The target was the formylation region of a bacterial AICARFT/IMPCHase bienzyme, an enzyme of purine biosynthesis. Its site was a largely hydrophobic surface formed by strands, loops and a helical face.

Target sequence: MLLMKKKITKKIHRALISVFNKDGLEEIVKLLNEHKVKIISTGGTAEFIRKLKIPVTEVETITNFPAVFGGRVKTLQPQIFGGILNRRDNLDDQKEKAKHKIEDIDLVIVDLYPFAETLAKYGNEPSFAKASEGEEEIIEKIDIGGVALIRAAAKNFKDVVVIQQVFTTLP

Starting nanobody: EVQLVESGGGQVETGGSLRLSCQASGSTSSILLMAWFRQRPGKEREFVATINLLFRKTTYGSSVKGRFTISRDNAKSTVYLQMNSLKPEDTAVYYCYAFSVEGRSWGQGTQVTVSS

Structure prediction before any mutation:
């Protein structure tokens, strides 16, 4: 007779947090810190967490590469995406992870700026070529890194959990 | 650890309503989100609804959006699934799910049967 094996549950050891809206974030980071979860963050999210006297590691420290091009490139780095995308039960992935000193990211917490509503306000593709003060501000709110993080975590859903918050401001 | 117990399943006619309950116990303060999944006969387990306990956001599967509502009673560590306008294709075993800092937990499931 075979004994039923208990399903292995994976504990969270390291979380990447990047949110525009800080509502509820204090409670989340306190909970993670109480359970000794390492917190990785960048920009205003990292500053918010640091002001709470909670340890936070900046993305630039992990990537050894500064945020460039006005912050358009900060999380789009192998050390971040490798930590999300490596398959924990794949021996080749674990060998490559060790070779490149990539550490796992088990939890991704992000929100998305409501870009879809903003883009609809300015129309289709030709409006991307327009450069005005209002349009430039909207263009810089296109969150490429956040979408990529969500997609990466979803692609490796077996090993990584993503928690996201979508803000809808348009009726 | 987090333990989950579902209740409120049963038989109901098409167009009827049921409310499922999921009571969490154990390390409930470590829960980041709770969700409902279901497994229809001959199908894989599928997502129904989730509630993010820290951001207080809800998300629904496309087949149930507008008919089902997930909610929480913080005082009782209980999450509910209000199922309205039920259809025969909603017949399934419904599972409660919790994601916590300590891991993932599943309930044992509760049967919902919607008769024609």
């Amino acid at each position: 007779m075979l004994l039923m094996k208990k399903k292995i549950t994976k504990k969270i050891h390291r979380a990447l947090i990047s949110v525009f809206n800080k509502d509820g974030l204090e409670e989340i980071v306190k909970l993670l810190n109480e359970h000794k979860v390492k917190i990785i963050s960048t920009g205003g999210t990292a500053e918010f967490i640091r002001k709470l006297k909670i340890p936070v590691t900046e993305v630039e420290t992990i990537t050894n590469f500064p945020a460039v091009f006005g912050g358009r490139v900060k999380t789009l780095q192998p050390q971040i995406f490798g930590g999300i995308l490596n398959r924990r039960d794949n021996l080749d992935d674990q060998k490559e992870k060790a070779k490149h000193k990539i550490e796992d990211i088990d939890l991704v917490i992000v929100d998305l700026y409501p870009f879809a509503e903003t883009l609809a306000k300015y129309g289709n593709e030709p409006s991307f070529a327009k450069a005005s003060e209002g349009e430039e501000e909207i263009i810089e709110k296109i969150d490429i890194g956040g979408v990529a993080l969500i997609r990466a975590a979803a692609k490796n859903f077996k090993d990584v959990v993503v928690i996201q918050q979508v803000f809808t401001t348009l009726p | 650890e987090v333990q989950l117990v579902e209740s409120g399943g049963g038989q109901v006619e098409t167009g009827g309503s049921l409310r499922l309950s999921c009571q969490a116990s154990g390390s409930t303060s470590s829960i980041l989100l709770m969700a409902w999944f279901r497994q229809r006969p001959g199908k894989e387990r599928e997502f129904v609804a989730t509630i993010n306990l820290l951001f207080r956001k809800t998300t629904y599967g496309s087949s149930v959006k507008g008919r089902f509502t997930i909610s929480r009673d913080n005082a009782k560590s209980t999450v509910y699934l209000q199922m309205n306008s039920l259809k025969p294709e909603d017949t399934a075993v419904y599972y409660c799910y919790a994601f916590s800092v300590e891991g993932r937990s599943w309930g044992q499931g509760t049967q919902v049967t919607v008769s024609s």

Numbering ran sequentially along each chain, without an antibody scheme. Initially, nanobody CDR1 and CDR2 lay against target I163, CDR2 also reached target I28 and I109, and CDR3 met target I12, L31, H35, L107 and V161. All structures and binding outcomes were computed, not measured experimentally. Each step modified the parent, the best design up to that point.

## Step 1

Changing L to V at position 54 and G to S at position 103 strengthened predicted binding, and both were kept. In CDR2, the shorter V54 retained target I28 and added I163, while neighbouring F55 gained target V19 and V110, perhaps because it had more room. In CDR3, residue 103 exchanged a marginal contact with target K10 for one with I8. The two contributions were not separated.

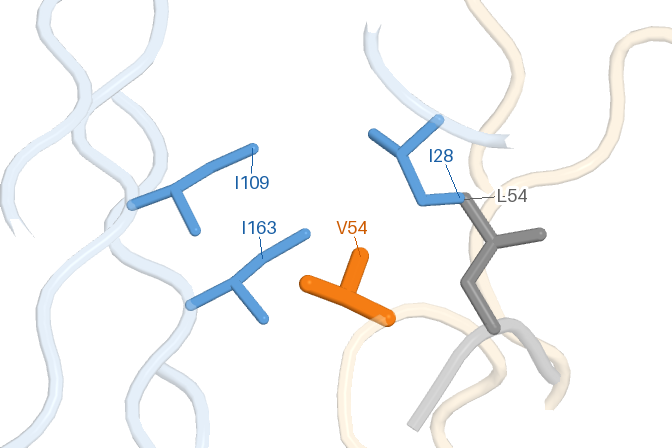
L to V at position 54 beside target I28, I109 and I163, with the old side chain gray, the new one orange and target residues blue. Each close-up shows one of several predicted models, with close polar atoms joined by dashes; some don't hold up in repeat predictions, and the text doesn't count them.

## Step 2

F to V at position 99 was expected to help and was carried forward. The CDR3 phenylalanine had touched target I12, L107 and V161, whereas valine kept only V161. Binder L32 now reached target L107, and binder R104 lay against target K10 without its earlier charge clash. The smaller side chain may have let its neighbours settle, outweighing the lost contacts.

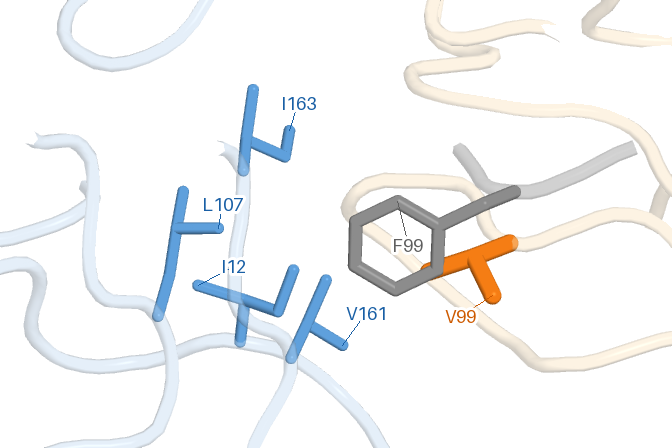
F to V at position 99, with target I12, L107, V161 and I163.

## Step 3

S to T at position 30, N to D at position 52 and V to L at position 101 together gave stronger predicted binding and a new parent. T30 stayed against target H35, and D52 firmed up a faint contact with target I163. L101 kept the backbone hydrogen bond to target I12 and the contacts with L31 and H35, and now also leaned on I12. Binder E102, R104 and W106 gained backbone hydrogen bonds to target K10, I8 and K6, respectively, a pattern resembling strand pairing.

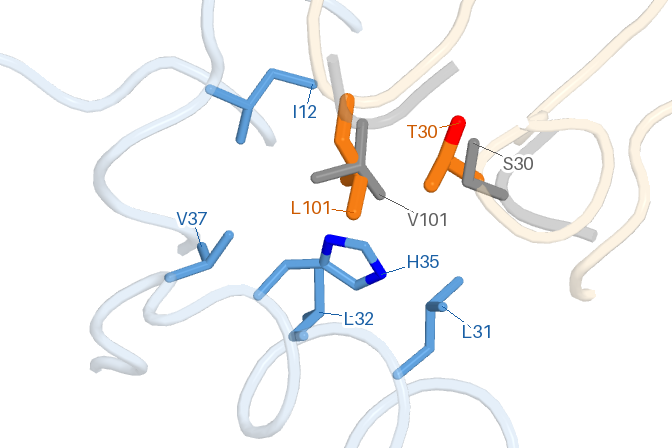
V to L at position 101 and S to T at position 30, with target I12, L31 and H35.

## Step 4

With L to F at position 32, V to T at position 54 and S to G at position 103, predicted binding was far weaker, and the parent was retained. The variant could not be placed reliably. In the parent, these residues had touched target L107, the I28/I109/I163 cluster and K7, respectively. Added bulk, a hydroxyl among isoleucines or a looser backbone could each have been responsible.

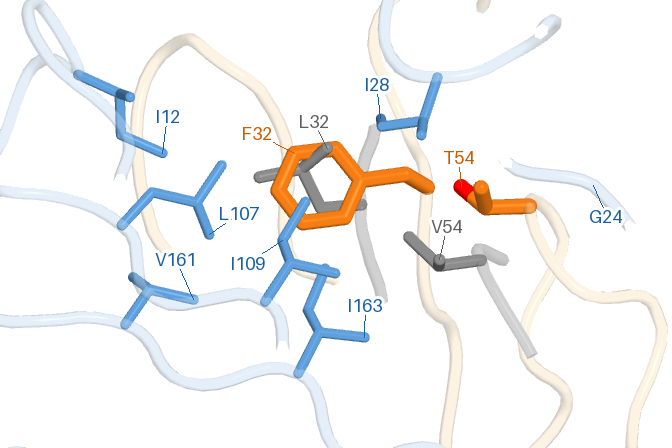
L to F at position 32 and V to T at position 54, with target I28, L107, I109 and I163.

## Step 5

D to F at position 52, K to Y at position 57 and L to Q at position 101 were expected to hurt greatly and were dropped. No dependable binding mode emerged. D52 had rested on target I163, and K57 had only grazed target Q164 to V166. Glutamine would bring a polar amide to the hydrophobic surface around target I12 and L31, although the new aromatics might also have interfered.

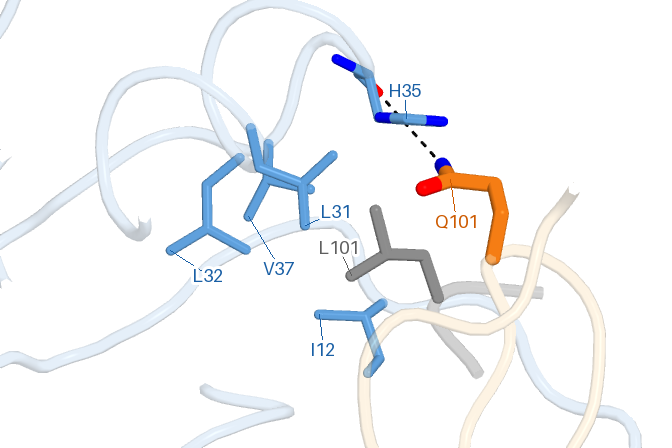
L to Q at position 101, with target I12, L31 and H35.

## Step 6

Predicted binding weakened after R to G at position 56 and L to V at position 101, so neither was kept. Glycine removed a CDR2 salt bridge to target E27, and valine no longer nestled against target I12, though its backbone bond survived. Binder F55 also lost target V19, V110 and D111. A new salt bridge from binder E102 to target K11 apparently did not compensate.

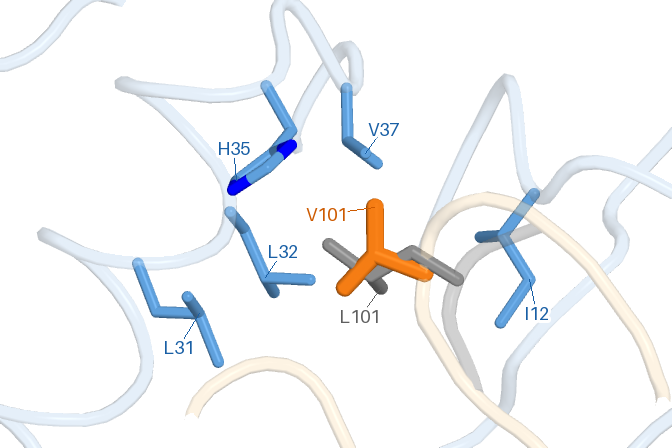
L to V at position 101, with target I12, L31 and H35.

## Step 7

L to V at position 101, made alone, gave weaker predicted binding and was discarded. Valine again preserved the backbone bond to target I12 but lost the hydrophobic contact with it, and binder E102 and R104 lost hydrogen bonds to the target K10 backbone. Leucine's extra reach probably filled the space between target I12, L31 and H35 better and steadied CDR3.

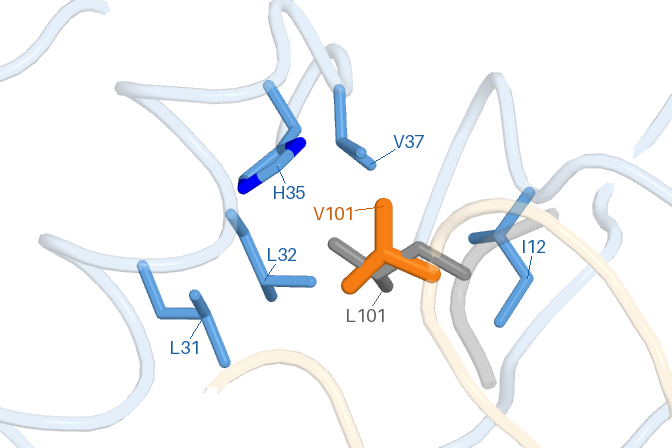
L to V at position 101, shown against target I12, L31 and H35.

## Step 8

L to I at position 33 with D to N at position 52 left predicted binding about the same, and the parent stayed. Residue 33 went from brushing target V161 to resting on I163. N52 touched target I163 as D52 had, suggesting that the negative charge was dispensable.

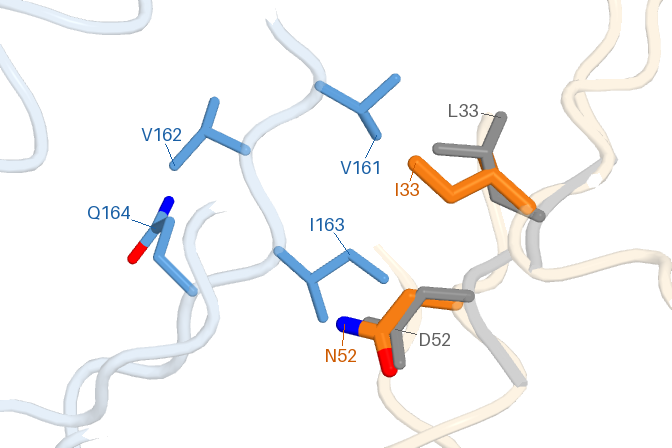
D to N at position 52 and L to I at position 33, with target V161 and I163.

## Step 9

L to V at position 101 and E to D at position 102 were expected to hurt and were not adopted. V101 kept its backbone bond to target I12 but lay against only H35. D102 lost the backbone bond to target K10, and those from binder R104 and W106 also disappeared. The strand-like pairing thus came apart, though valine alone had already weakened predicted binding.

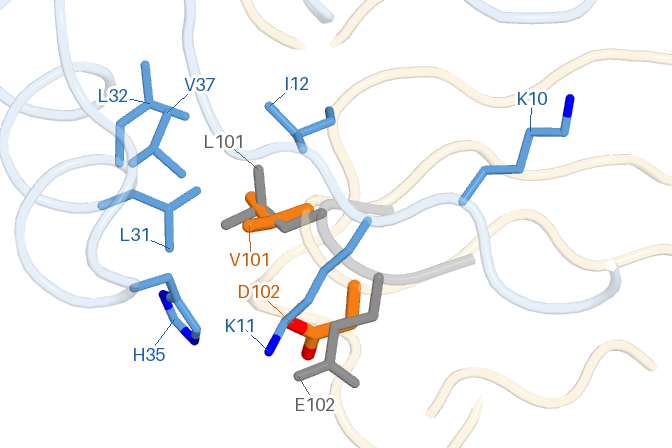
L to V at position 101 and E to D at position 102, with target K10, I12 and H35.

## Step 10

L to R at position 33 made no appreciable difference to predicted binding and was not retained. Arginine replaced a marginal contact with target V161 by a hydrogen bond to the V162 backbone. Tolerance of both isoleucine and arginine suggested that this CDR1 position was peripheral.

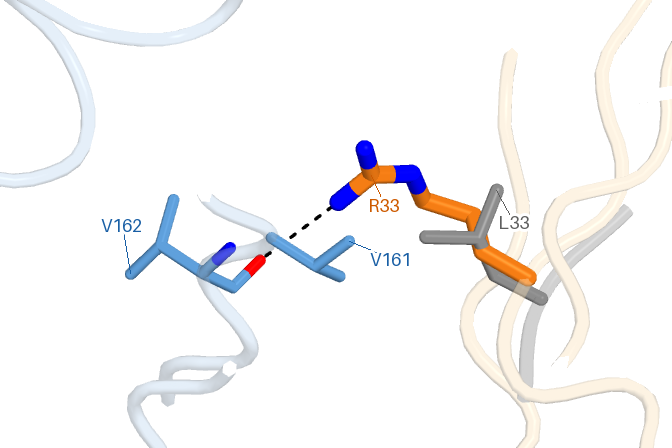
L to R at position 33, with target V161 and V162.

## Step 11

V to T at position 99 and L to D at position 101 made predicted binding much weaker, leaving the parent in place. The variant's position on the target was uncertain. Both changes put polar groups where aliphatic side chains had met target V161, I12 and L31, and burying aspartate's charge would probably be especially costly.

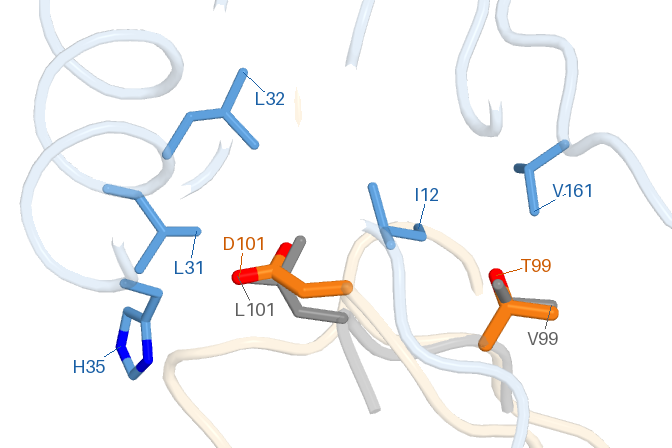
L to D at position 101 and V to T at position 99, laid onto the parent's pose, with target I12, L31 and V161.

## Step 12

F to K at position 55 and L to Y at position 101 were expected to hurt severely and were set aside. No reliable complex was obtained. F55 had covered target V19, I109 to D111 and I163 to Q165, a broad surface that a flexible, charged lysine would probably fill poorly. Tyrosine may also have crowded the space at target I12.

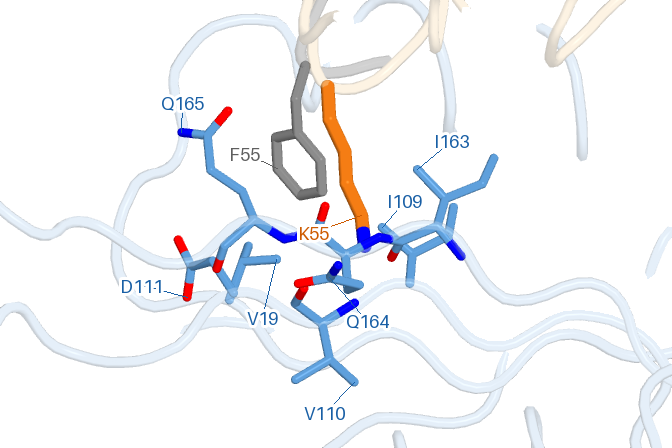
F to K at position 55, laid onto the parent's pose, with target V19, I109 and I163.

## Step 13

L to W at position 53 and S to T at position 100 yielded stronger predicted binding, and this variant became the parent. Residue 53 had no consistent target contact before or after, and residue 100 still only skimmed target I12. Binder R104 switched a hydrogen bond from the backbone of target K10 to that of F157, but the same switch had brought no gain in step 10. The contacts did not explain this result.

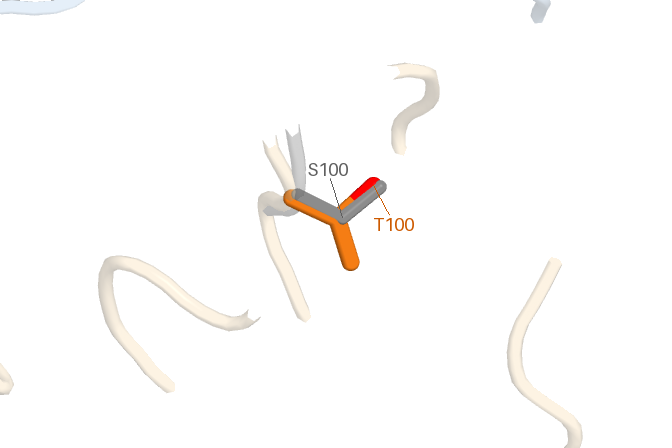
S to T at position 100, with no target residue near enough to draw.

## Step 14

After T to Y at position 30 and V to P at position 54, predicted binding was far weaker, and both were dropped. Y30 still met target H35, but P54 lost target I109, and binder F55 lost target V110, D111 and Q164. Proline's constrained backbone may have displaced F55, although a cost from tyrosine could not be excluded.

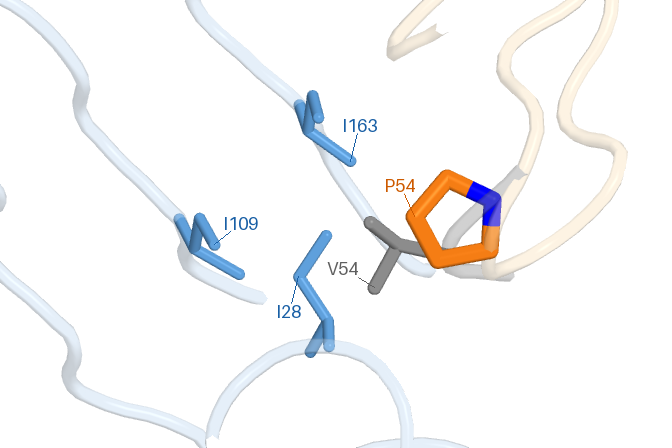
V to P at position 54, with target I28, I109 and I163.

## Step 15

L to G at position 32 with L to F at position 101 was expected to hurt greatly, and the parent stood. The binding arrangement could not be resolved. Glycine removed the side chain that had met target L107, while a rigid ring may have fitted poorly between target I12, L31 and H35.

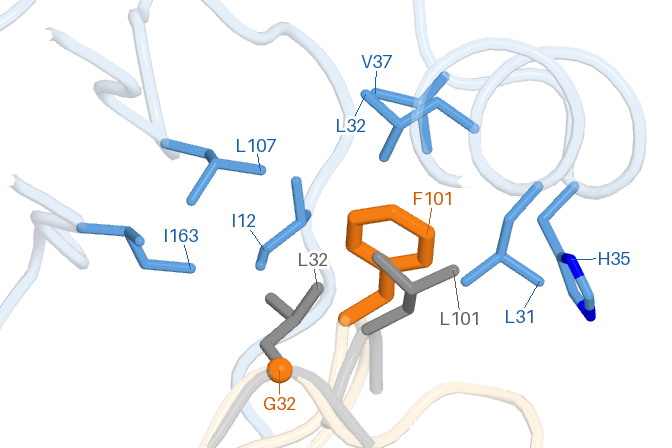
L to F at position 101 and L to G at position 32, laid onto the parent's pose, with target I12, L31, H35 and L107.

## Step 16

L to V at position 101 and S to I at position 103 produced much weaker predicted binding and were discarded. V101 again lost hydrophobic contact with target I12. Residue 103 moved from target K7 to T9, and binder R104 lost its bond to target F157. The decline exceeded that for valine alone in an earlier parent, suggesting an added cost from bulk at 103.

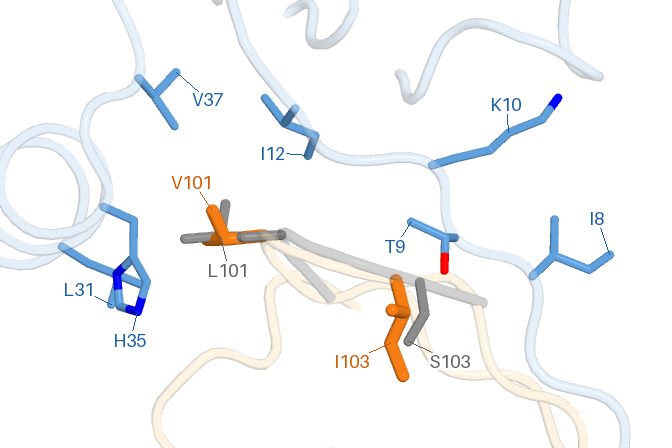
L to V at position 101 and S to I at position 103, with target T9, I12, L31 and H35.

## Step 17

F to V at position 55, L to I at position 101 and R to Q at position 104 sharply weakened predicted binding and were not kept. The nanobody shifted, and V55 left the broad phenylalanine site for target D23 and G24. I101 kept its backbone bond to target I12 but leaned on target L31, L32 and H35 only. Q104 touched target V161, abandoning I8, K10 and F157. Several anchors changed together, so none could be singled out.

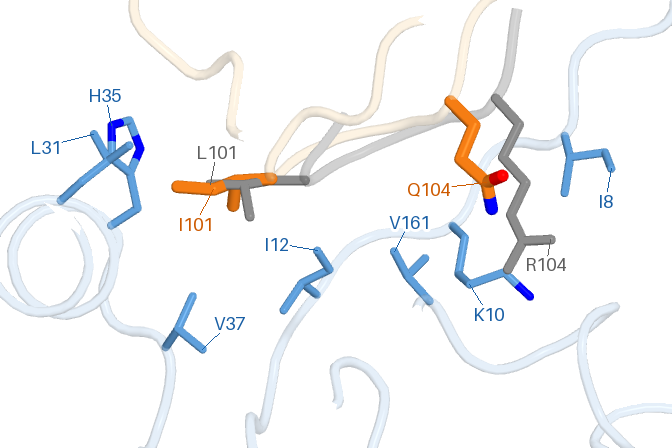
L to I at position 101 and R to Q at position 104, with target I8, K10, I12 and V161.

## Final design and target preferences

The best design came from step 13 and combined the changes of steps 1, 2, 3 and 13. Its interface was confidently modelled, and its predicted binding was far stronger than that of the starting nanobody.

Final nanobody: EVQLVESGGGQVETGGSLRLSCQASGSTSTILLMAWFRQRPGKEREFVATIDWVFRKTTYGSSVKGRFTISRDNAKSTVYLQMNSLKPEDTAVYYCYAVTLESRSWGQGTQVTVSS

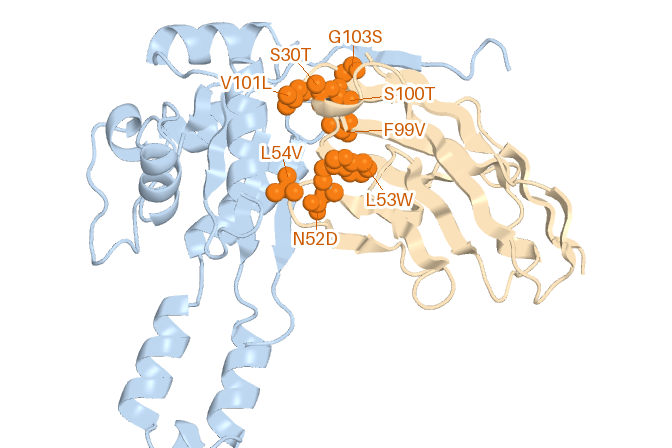
The final complex, with the target pale blue, the binder pale orange and side chains differing from the start as orange spheres.

The predictions favored two hydrophobic anchors. In CDR2, compact V54 met target I28, I109 and I163 beside the broad aromatic contact of F55. In CDR3, L101 fitted among target I12, L31 and H35, with backbone bonds from binder residues 101, 102, 104 and 106 running along the target's K6 to I12 segment. Between the anchors, binder L32 covered target L107 and binder V99 met target V161. Binder position 33 tolerated varied chemistry, and 52 accepted aspartate or asparagine.

Single changes supported leucine over valine at 101 and valine over phenylalanine at 99. On the less certain evidence of combined changes, the predictions favored avoiding polar, charged or aromatic residues at 101, threonine or proline at 54, bulk at 103, and replacement of binder L32 or F55.